The target is the PRC barrel domain of ribosome maturation factor RimM from Rhodococcus jostii.

Target sequence: PDEFYDHELEGLSVRLADGTEVGTVIEVLHSAAGELLSIRRAGDQSGELLVPFVAAIVTSVSVADGVALIDPPEGL

Starting antibody Fv, with VH and VL each numbered sequentially: VH: EVQLVQSGAEVKKPGSSVKVSCKASGGNFRFFAISWVRQAPGQGLEWMGGIMVAFGIPNYAQKFQGRVTITADESTSTAYMELSSLRSEDTAVYYCARGYWYQISLFLSWGQGTLVTVSS VL: NFMLTQPHSVSESPGKTVTISCTRSSGSTRELDAYWYQQRPGSAPTTVIYRNNERPSGVPDRFSGSIDSSSNSASLTISGLKTEDEADYYCQSADGSHIEAVFGGGTKLTVL

Structure prediction before any mutation:
Amino acid sequence: PDEFYDHELEGLSVRLADGTEVGTVIEVLHSAAGELLSIRRAGDQSGELLVPFVAAIVTSVSVADGVALIDPPEGL
Amino acid sequence: EVQLVQSGAEVKKPGSSVKVSCKASGGNFRFFAISWVRQAPGQGLEWMGGIMVAFGIPNYAQKFQGRVTITADESTSTAYMELSSLRSEDTAVYYCARGYWYQISLFLSWGQGTLVTVSS
Amino acid sequence: NFMLTQPHSVSESPGKTVTISCTRSSGSTRELDAYWYQQRPGSAPTTVIYRNNERPSGVPDRFSGSIDSSSNSASLTISGLKTEDEADYYCQSADGSHIEAVFGGGTKLTVL
Repeated sequence: PDEFYDHELEGLSVRLADGTEVGTVIEVLHSAAGELLSIRRAGDQSGELLVPFVAAIVTSVSVADGVALIDPPEGL
Repeated sequence: EVQLVQSGAEVKKPGSSVKVSCKASGGNFRFFAISWVRQAPGQGLEWMGGIMVAFGIPNYAQKFQGRVTITADESTSTAYMELSSLRSEDTAVYYCARGYWYQISLFLSWGQGTLVTVSS
Repeated sequence: NFMLTQPHSVSESPGKTVTISCTRSSGSTRELDAYWYQQRPGSAPTTVIYRNNERPSGVPDRFSGSIDSSSNSASLTISGLKTEDEADYYCQSADGSHIEAVFGGGTKLTVL
């Protein structure tokens, strides 16, 4: 299927569709409502971002290229 | 400025449930994460869980898993926390707190609190 | 999981400076990301510091926050103490290892 192991997702470079770097996946969190990607922000920003691992938000994943593209709601 | 206004105090019997509301004004409710934090008399703050409003995704503290349900209604800009199977030790002030969807544990605005008393 | 440890109480005179510590147990390797809340008796908490050292609008600049990675701790510093600063102060952290918010036990600040 299109399922991914946690270790395949950990370390991926997370980018917006326009190529803007968001950060790096550091952990996959598992909850009753689904999976969340915990992302260390790029640059000097502190704190982590939580991004739901659903098709509406994570629009592509390439383990070979080491990249995940996201299309989050505004306010990021 | 974001304001959070909670429903009024409740007196409940053991074994029953309570549902507390938290109405937001200001800002864009869809982008909020709403958390629930309680404080028993004379005690510290205890996180119960929260919800990423835009996604409808609740997250619960392990201690409350199975007893708490957190929901949000975008049409009324209102979040809810329902706690079931109430016991006397659930007597506390229940607060809602607001951050942003991408950081559920961020608490920038707080509601006024709702006292829930559980007694026979 | 980790724990956050605060002194039970601190006291200081008006006009002086106080520092309230918050030490994280050794259960996390991630950078500490600390938040501070003030709670006056009978009132809801209000946020005074977020993301280690940021102040929400309306919080006086005499409130400041810092972290010390070598001691795995955060500090809230209040300078120019006023009697209105007498309150309980809670630290809290969420480092992304899990989605739970962890609060310290709280510190009662007395302004004598």

All structures and binding changes described here are computed predictions, not laboratory measurements.

Q: Is the antibody predicted to bind worse after VL Gly96→Lys than its parent, the starting design?

A: No, it is predicted to bind about the same. In CDR-L3, VL Gly96 only grazes target Glu27, and the lysine finds no lasting partner. A positive charge near an acidic residue does not guarantee a salt bridge. The parent stays.

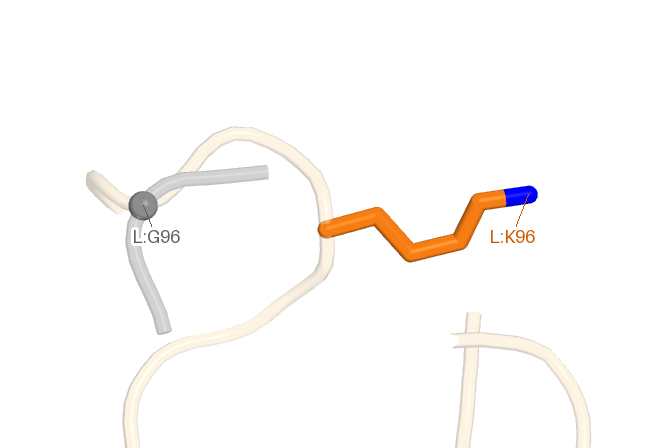
VL Gly96→Lys is shown with the old binder laid onto the new pose, the old residue gray and the new orange, while target residues, otherwise blue, are too distant to appear. Each close-up shows one of several predicted models, with close polar atoms joined by dashes; some don't hold up in repeat predictions, and the text doesn't count them.

Q: How does the VH Tyr102→Lys variant fare against the target compared with the parent?

A: It fares worse in the prediction. In CDR-H3, VH Tyr102 rests against target Leu49, Gly75 and Leu76, and its backbone hydrogen-bonds to that of target Leu50. The lysine variant cannot be placed reliably, so its contacts are unknown. A flexible, charged side chain is probably a poor substitute for a ring among these leucines. Tyrosine stays.

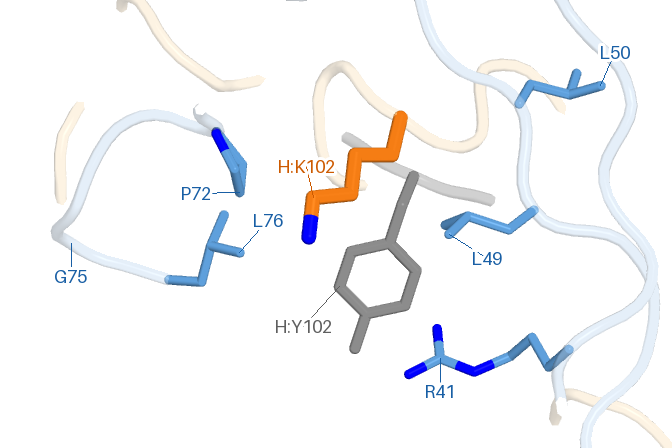
VH Tyr102→Lys is shown with target Arg41, Leu49, Leu50, Pro72, Gly75 and Leu76.

Q: Is VL Gly96→Val favourable or unfavourable for predicted binding?

A: Strongly favourable. Where glycine merely brushes target Glu27, valine sits against target Glu48. VL Arg30 also settles against that glutamate, VH Trp101 reaches target Val51, and VH Gln103 hydrogen-bonds to target Arg41, although VH Met52 leaves target Leu36. A compact, branched side chain may fill space and steady the loop in a way that neither glycine nor the long lysine can. This variant becomes the parent.

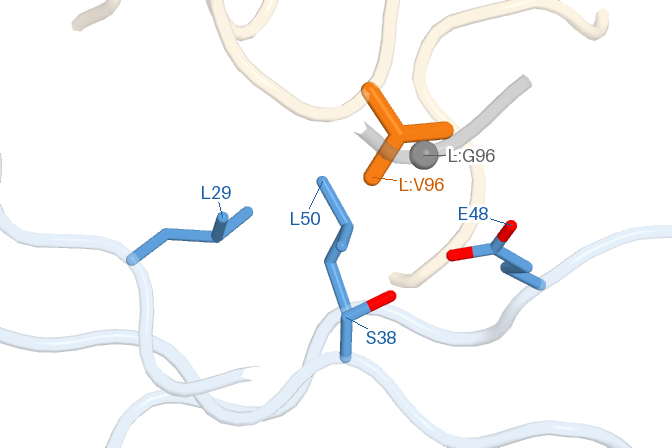
VL Gly96→Val is shown with target Leu29, Ser38, Glu48 and Leu50.

Q: How does VH Pro58→Leu change binding to the target?

A: It leaves predicted binding much as it is. Neither residue keeps in contact with the target from this CDR-H2 position. Nearby, VH Met52 gains target Leu36 and Leu50 while VH Phe55 loses target Pro73, among other shifts that may cancel out. The mutation is not kept.

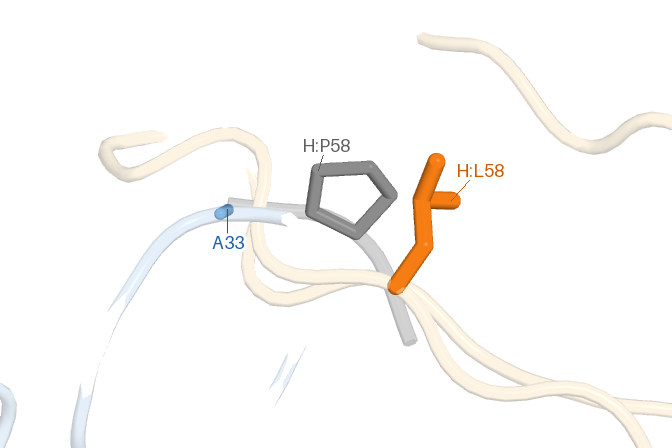
VH Pro58→Leu is shown with target Ala33.

Q: Is the antibody a worse binder than the parent after VH Phe55→Met?

A: Yes, it is predicted to bind worse. The ring of VH Phe55, in CDR-H2, lies on a nonpolar patch formed by target Pro52, Ile57 and Pro73. Methionine keeps only the first of these and turns toward target Ala33 and Leu36. It is hydrophobic too, so the loss suggests that the patch prefers the shape of a flat ring. Phenylalanine stays.

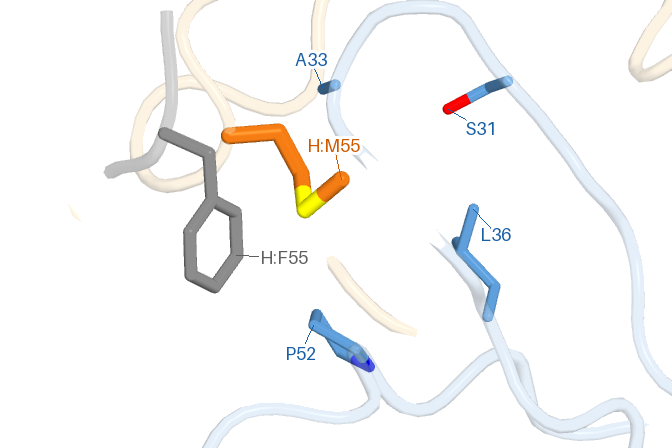
VH Phe55→Met is shown with target Ser31, Ala33, Leu36 and Pro52, with the old binder laid onto the new pose.

Q: How does the VH Gln103→Asp variant compare with the parent?

A: It is expected to fare about equally. VH Gln103, in CDR-H3, hydrogen-bonds to target Arg41, whereas aspartate hardly reaches it. The charge is complementary, but the side chain is one carbon shorter and apparently cannot make use of it. The parent is unchanged.

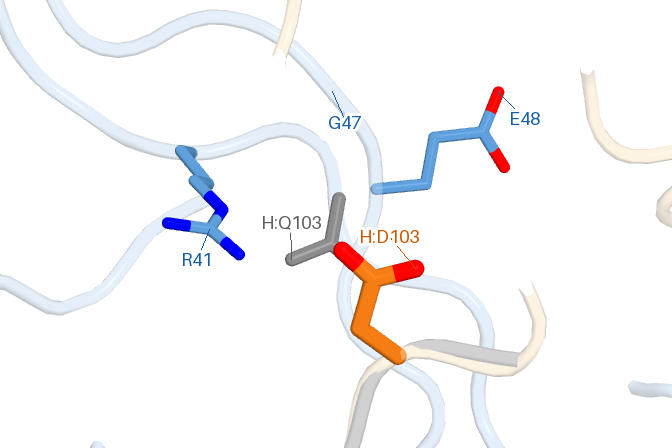
VH Gln103→Asp is shown with target Arg41, Gly47 and Glu48.

Q: Is VH Gln103→Glu favourable or unfavourable for binding?

A: Slightly favourable, as modelled. The hydrogen bond to target Arg41 becomes a salt bridge. Glutamate combines the reach of glutamine with the charge of aspartate, which plausibly explains its small edge. Meanwhile, target Ser46 exchanges a hydrogen bond with VL Asp33 for one with VL Asn52. The mutation is carried forward.

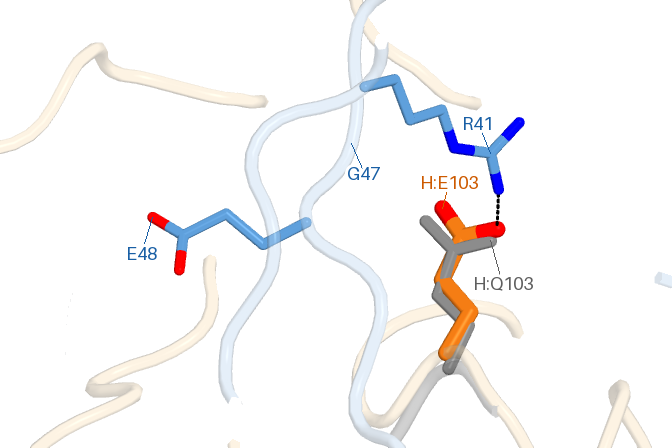
VH Gln103→Glu is shown with target Arg41, Gly47 and Glu48.

Q: What does VH Trp101→Leu do to binding?

A: It boosts predicted binding. This CDR-H3 tryptophan touches target Val51, Pro52, Pro72, Pro73 and Leu76, while leucine holds no consistent contact. However, VH Tyr102 now takes up target Val51 and Pro72, and VH Met52 reaches target Leu50. One reading is that the bulky tryptophan, for all its contacts, keeps the neighbouring tyrosine from seating fully. This variant becomes the parent.

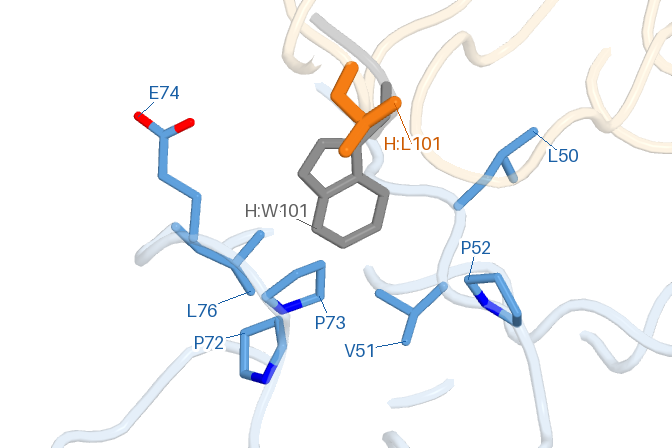
VH Trp101→Leu is shown with target Leu50, Val51, Pro52, Pro72, Pro73, Glu74 and Leu76.

Q: Does VH Ile57→Leu make the antibody a worse binder than the parent?

A: No, its computed binding is about the same. The CDR-H2 isoleucine leans on target Ala33 and Pro52, and leucine only skims target Ala33 and Leu36. Loosening this contact has no evident cost, which suggests that it contributes little. The parent stays.

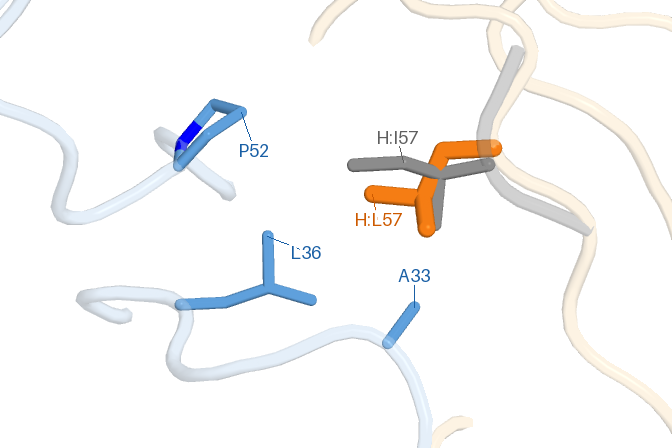
VH Ile57→Leu is shown with target Ala33, Leu36 and Pro52.

Q: How does the VL Glu31→Pro variant fare beside the parent?

A: It fares about equally in the prediction. VL Glu31, in CDR-L1, both lies against target Arg40 and forms a salt bridge with it. Proline keeps the packing and gives up the charge pair. That pair seems dispensable, perhaps because VL Asp33 also pairs with the same arginine. The parent is unchanged.

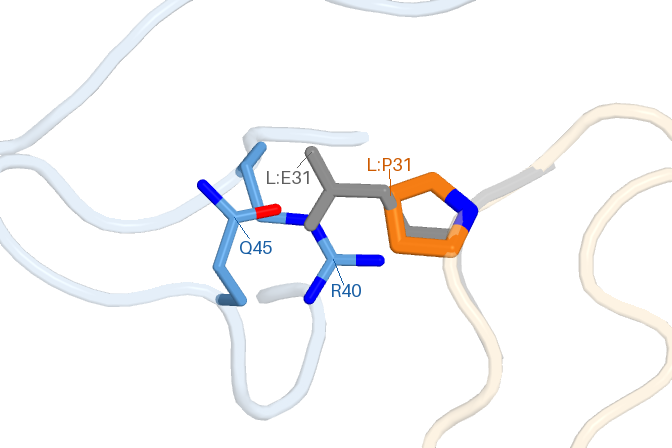
VL Glu31→Pro is shown with target Arg40 and Gln45.

Q: Is VL Arg30→Gly + VL Ser97→Tyr favourable or unfavourable for binding?

A: Strongly unfavourable, by prediction. VL Arg30, in CDR-L1, forms salt bridges with target Glu27 and Glu48, and glycine loses both. In CDR-L3, VL Ser97 hydrogen-bonds to target Glu27, whereas tyrosine only rests against it. Depriving this acidic patch of its polar partners is a likely cause, but the effects of the two mutations cannot be separated. Neither is kept.

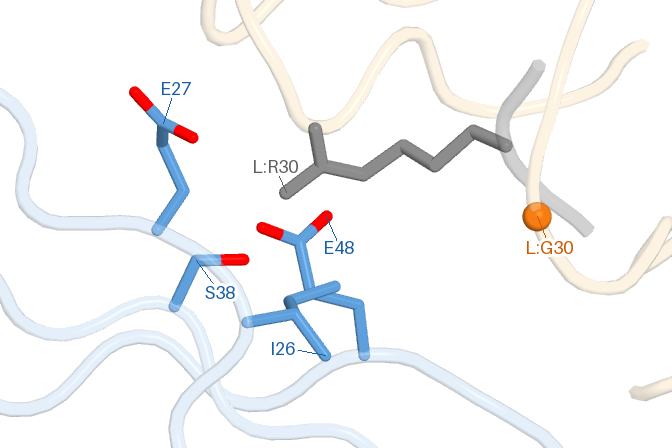
VL Arg30→Gly is shown with target Ile26, Glu27, Ser38 and Glu48.

Q: How does VH Tyr102→Val change binding to the target?

A: It severely erodes predicted binding. In this parent, the tyrosine nestles among target Leu49, Val51, Pro72 and Leu76 and hydrogen-bonds to the backbone of target Glu74. Valine retains only the contact with target Val51 and the backbone pairing with target Leu50, and the antibody shifts on the target. Taken with the lysine variant, this suggests that the site needs a large ring and that backbone pairing is not enough. Tyrosine stays.

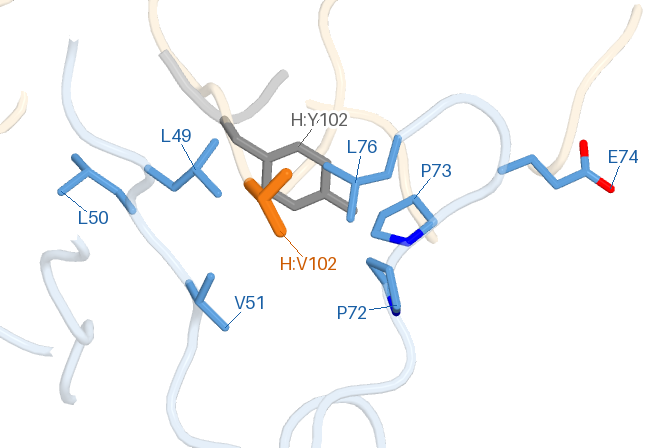
VH Tyr102→Val is shown with target Leu49, Leu50, Val51, Pro72, Pro73, Glu74 and Leu76.

Q: Is binding worse after VL Glu31→Asp than in the parent?

A: No, it is predicted to be about the same. Aspartate preserves the salt bridge with target Arg40 but not the packing, and VL Asp33 loses its own bridge to that arginine. As with proline, the position appears tolerant. The mutation is not carried forward.

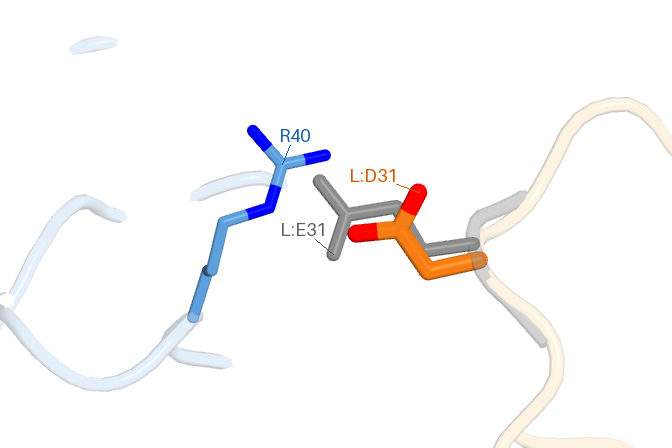
VL Glu31→Asp is shown with target Arg40.

Q: How does the VH Phe55→Tyr variant fare compared with the parent?

A: It is expected to fare worse. Tyrosine covers target Pro52, Ile57 and Pro73 just as phenylalanine does, so these contacts do not explain the decline. Possibly the added hydroxyl is costly to place against a nonpolar patch without a hydrogen-bond partner. Phenylalanine is retained.

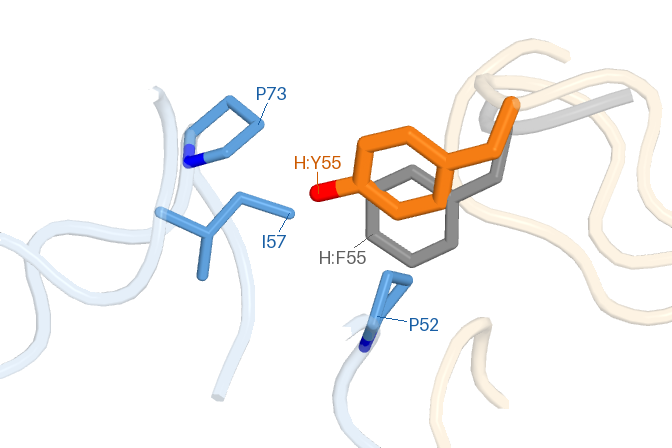
VH Phe55→Tyr is shown with target Pro52, Ile57 and Pro73.

Q: Is VH Phe31→Ser + VL Glu31→Pro favourable or unfavourable for binding?

A: Favourable, as computed. VH Phe31, in CDR-H1, lies against target Pro73 and Glu74. Serine scarcely meets that glutamate, which instead gains a hydrogen bond from VH Asn28 and a salt bridge with VH Arg30. VL Pro31 again rests on target Arg40 without a charge pair. Since the proline alone looks neutral on this same parent, the gain probably depends on the serine, alone or in combination. Removing the ring may let polar neighbours reach the glutamate. Both mutations enter the parent.

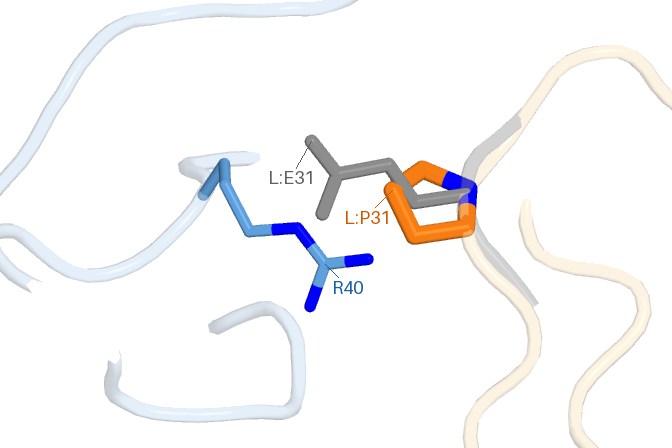
VL Glu31→Pro, one of the paired mutations, is shown with target Arg40.

Q: What effect does VL Ile99→Met have on binding?

A: It leaves modelled binding essentially unchanged. The CDR-L3 isoleucine touches target Leu29, and methionine keeps that contact while extending to target Ser31. Elsewhere contacts come and go, with VH Met52 gaining target Leu36 and VL Val96 losing target Glu48. The longer reach brings no apparent net benefit, and the parent stays.

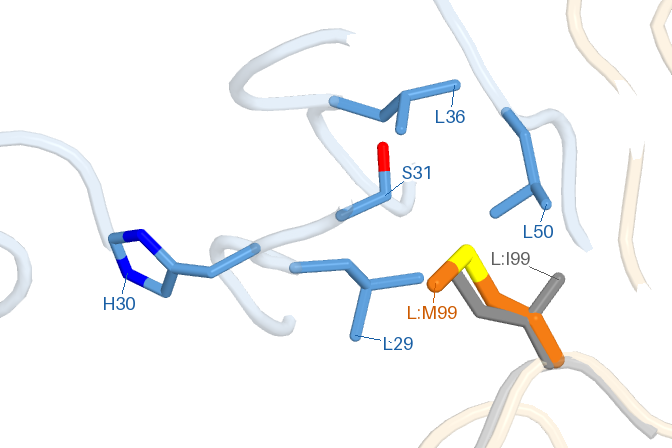
VL Ile99→Met is shown with target Leu29, His30, Ser31, Leu36 and Leu50.

The best design overall carries VH Phe31→Ser + VH Trp101→Leu + VH Gln103→Glu + VL Glu31→Pro + VL Gly96→Val. It is predicted to bind far better than the starting design, and its interface is modelled with confidence.

Its sequence: VH: EVQLVQSGAEVKKPGSSVKVSCKASGGNFRSFAISWVRQAPGQGLEWMGGIMVAFGIPNYAQKFQGRVTITADESTSTAYMELSSLRSEDTAVYYCARGYLYEISLFLSWGQGTLVTVSS VL: NFMLTQPHSVSESPGKTVTISCTRSSGSTRPLDAYWYQQRPGSAPTTVIYRNNERPSGVPDRFSGSIDSSSNSASLTISGLKTEDEADYYCQSADVSHIEAVFGGGTKLTVL

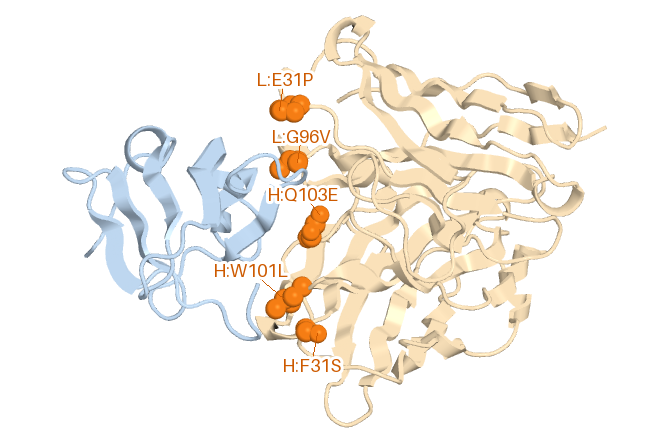
The whole final complex is shown with the target pale blue, the binder pale orange and the side chains that differ from the start as orange spheres.

Against this target, the predictions favour two aromatic anchors. VH 102 suits a tyrosine, seated among target Leu49, Val51, Pro72 and Leu76, with its backbone paired to target Leu50. VH 55 suits a phenylalanine on target Pro52, Ile57 and Pro73. Around them, less bulk is preferred: leucine at VH 101 and, at least alongside VL Pro31, serine at VH 31. Both appear to make room for their neighbours.

The predictions also favour matched charges, with VL Arg30 facing target Glu27 and Glu48, VH Arg30 facing target Glu74 and, for a slight gain, VH Glu103 reaching target Arg41. A compact valine at VL 96, against target Glu48, brings a large predicted gain. VH 57, VH 58, VL 31 and VL 99 tolerate the substitutions tried. The changes to avoid, on these predictions, are lysine or valine at VH 102, methionine or tyrosine at VH 55, and the joint removal of VL Arg30 and VL Ser97 from the target's acidic patch.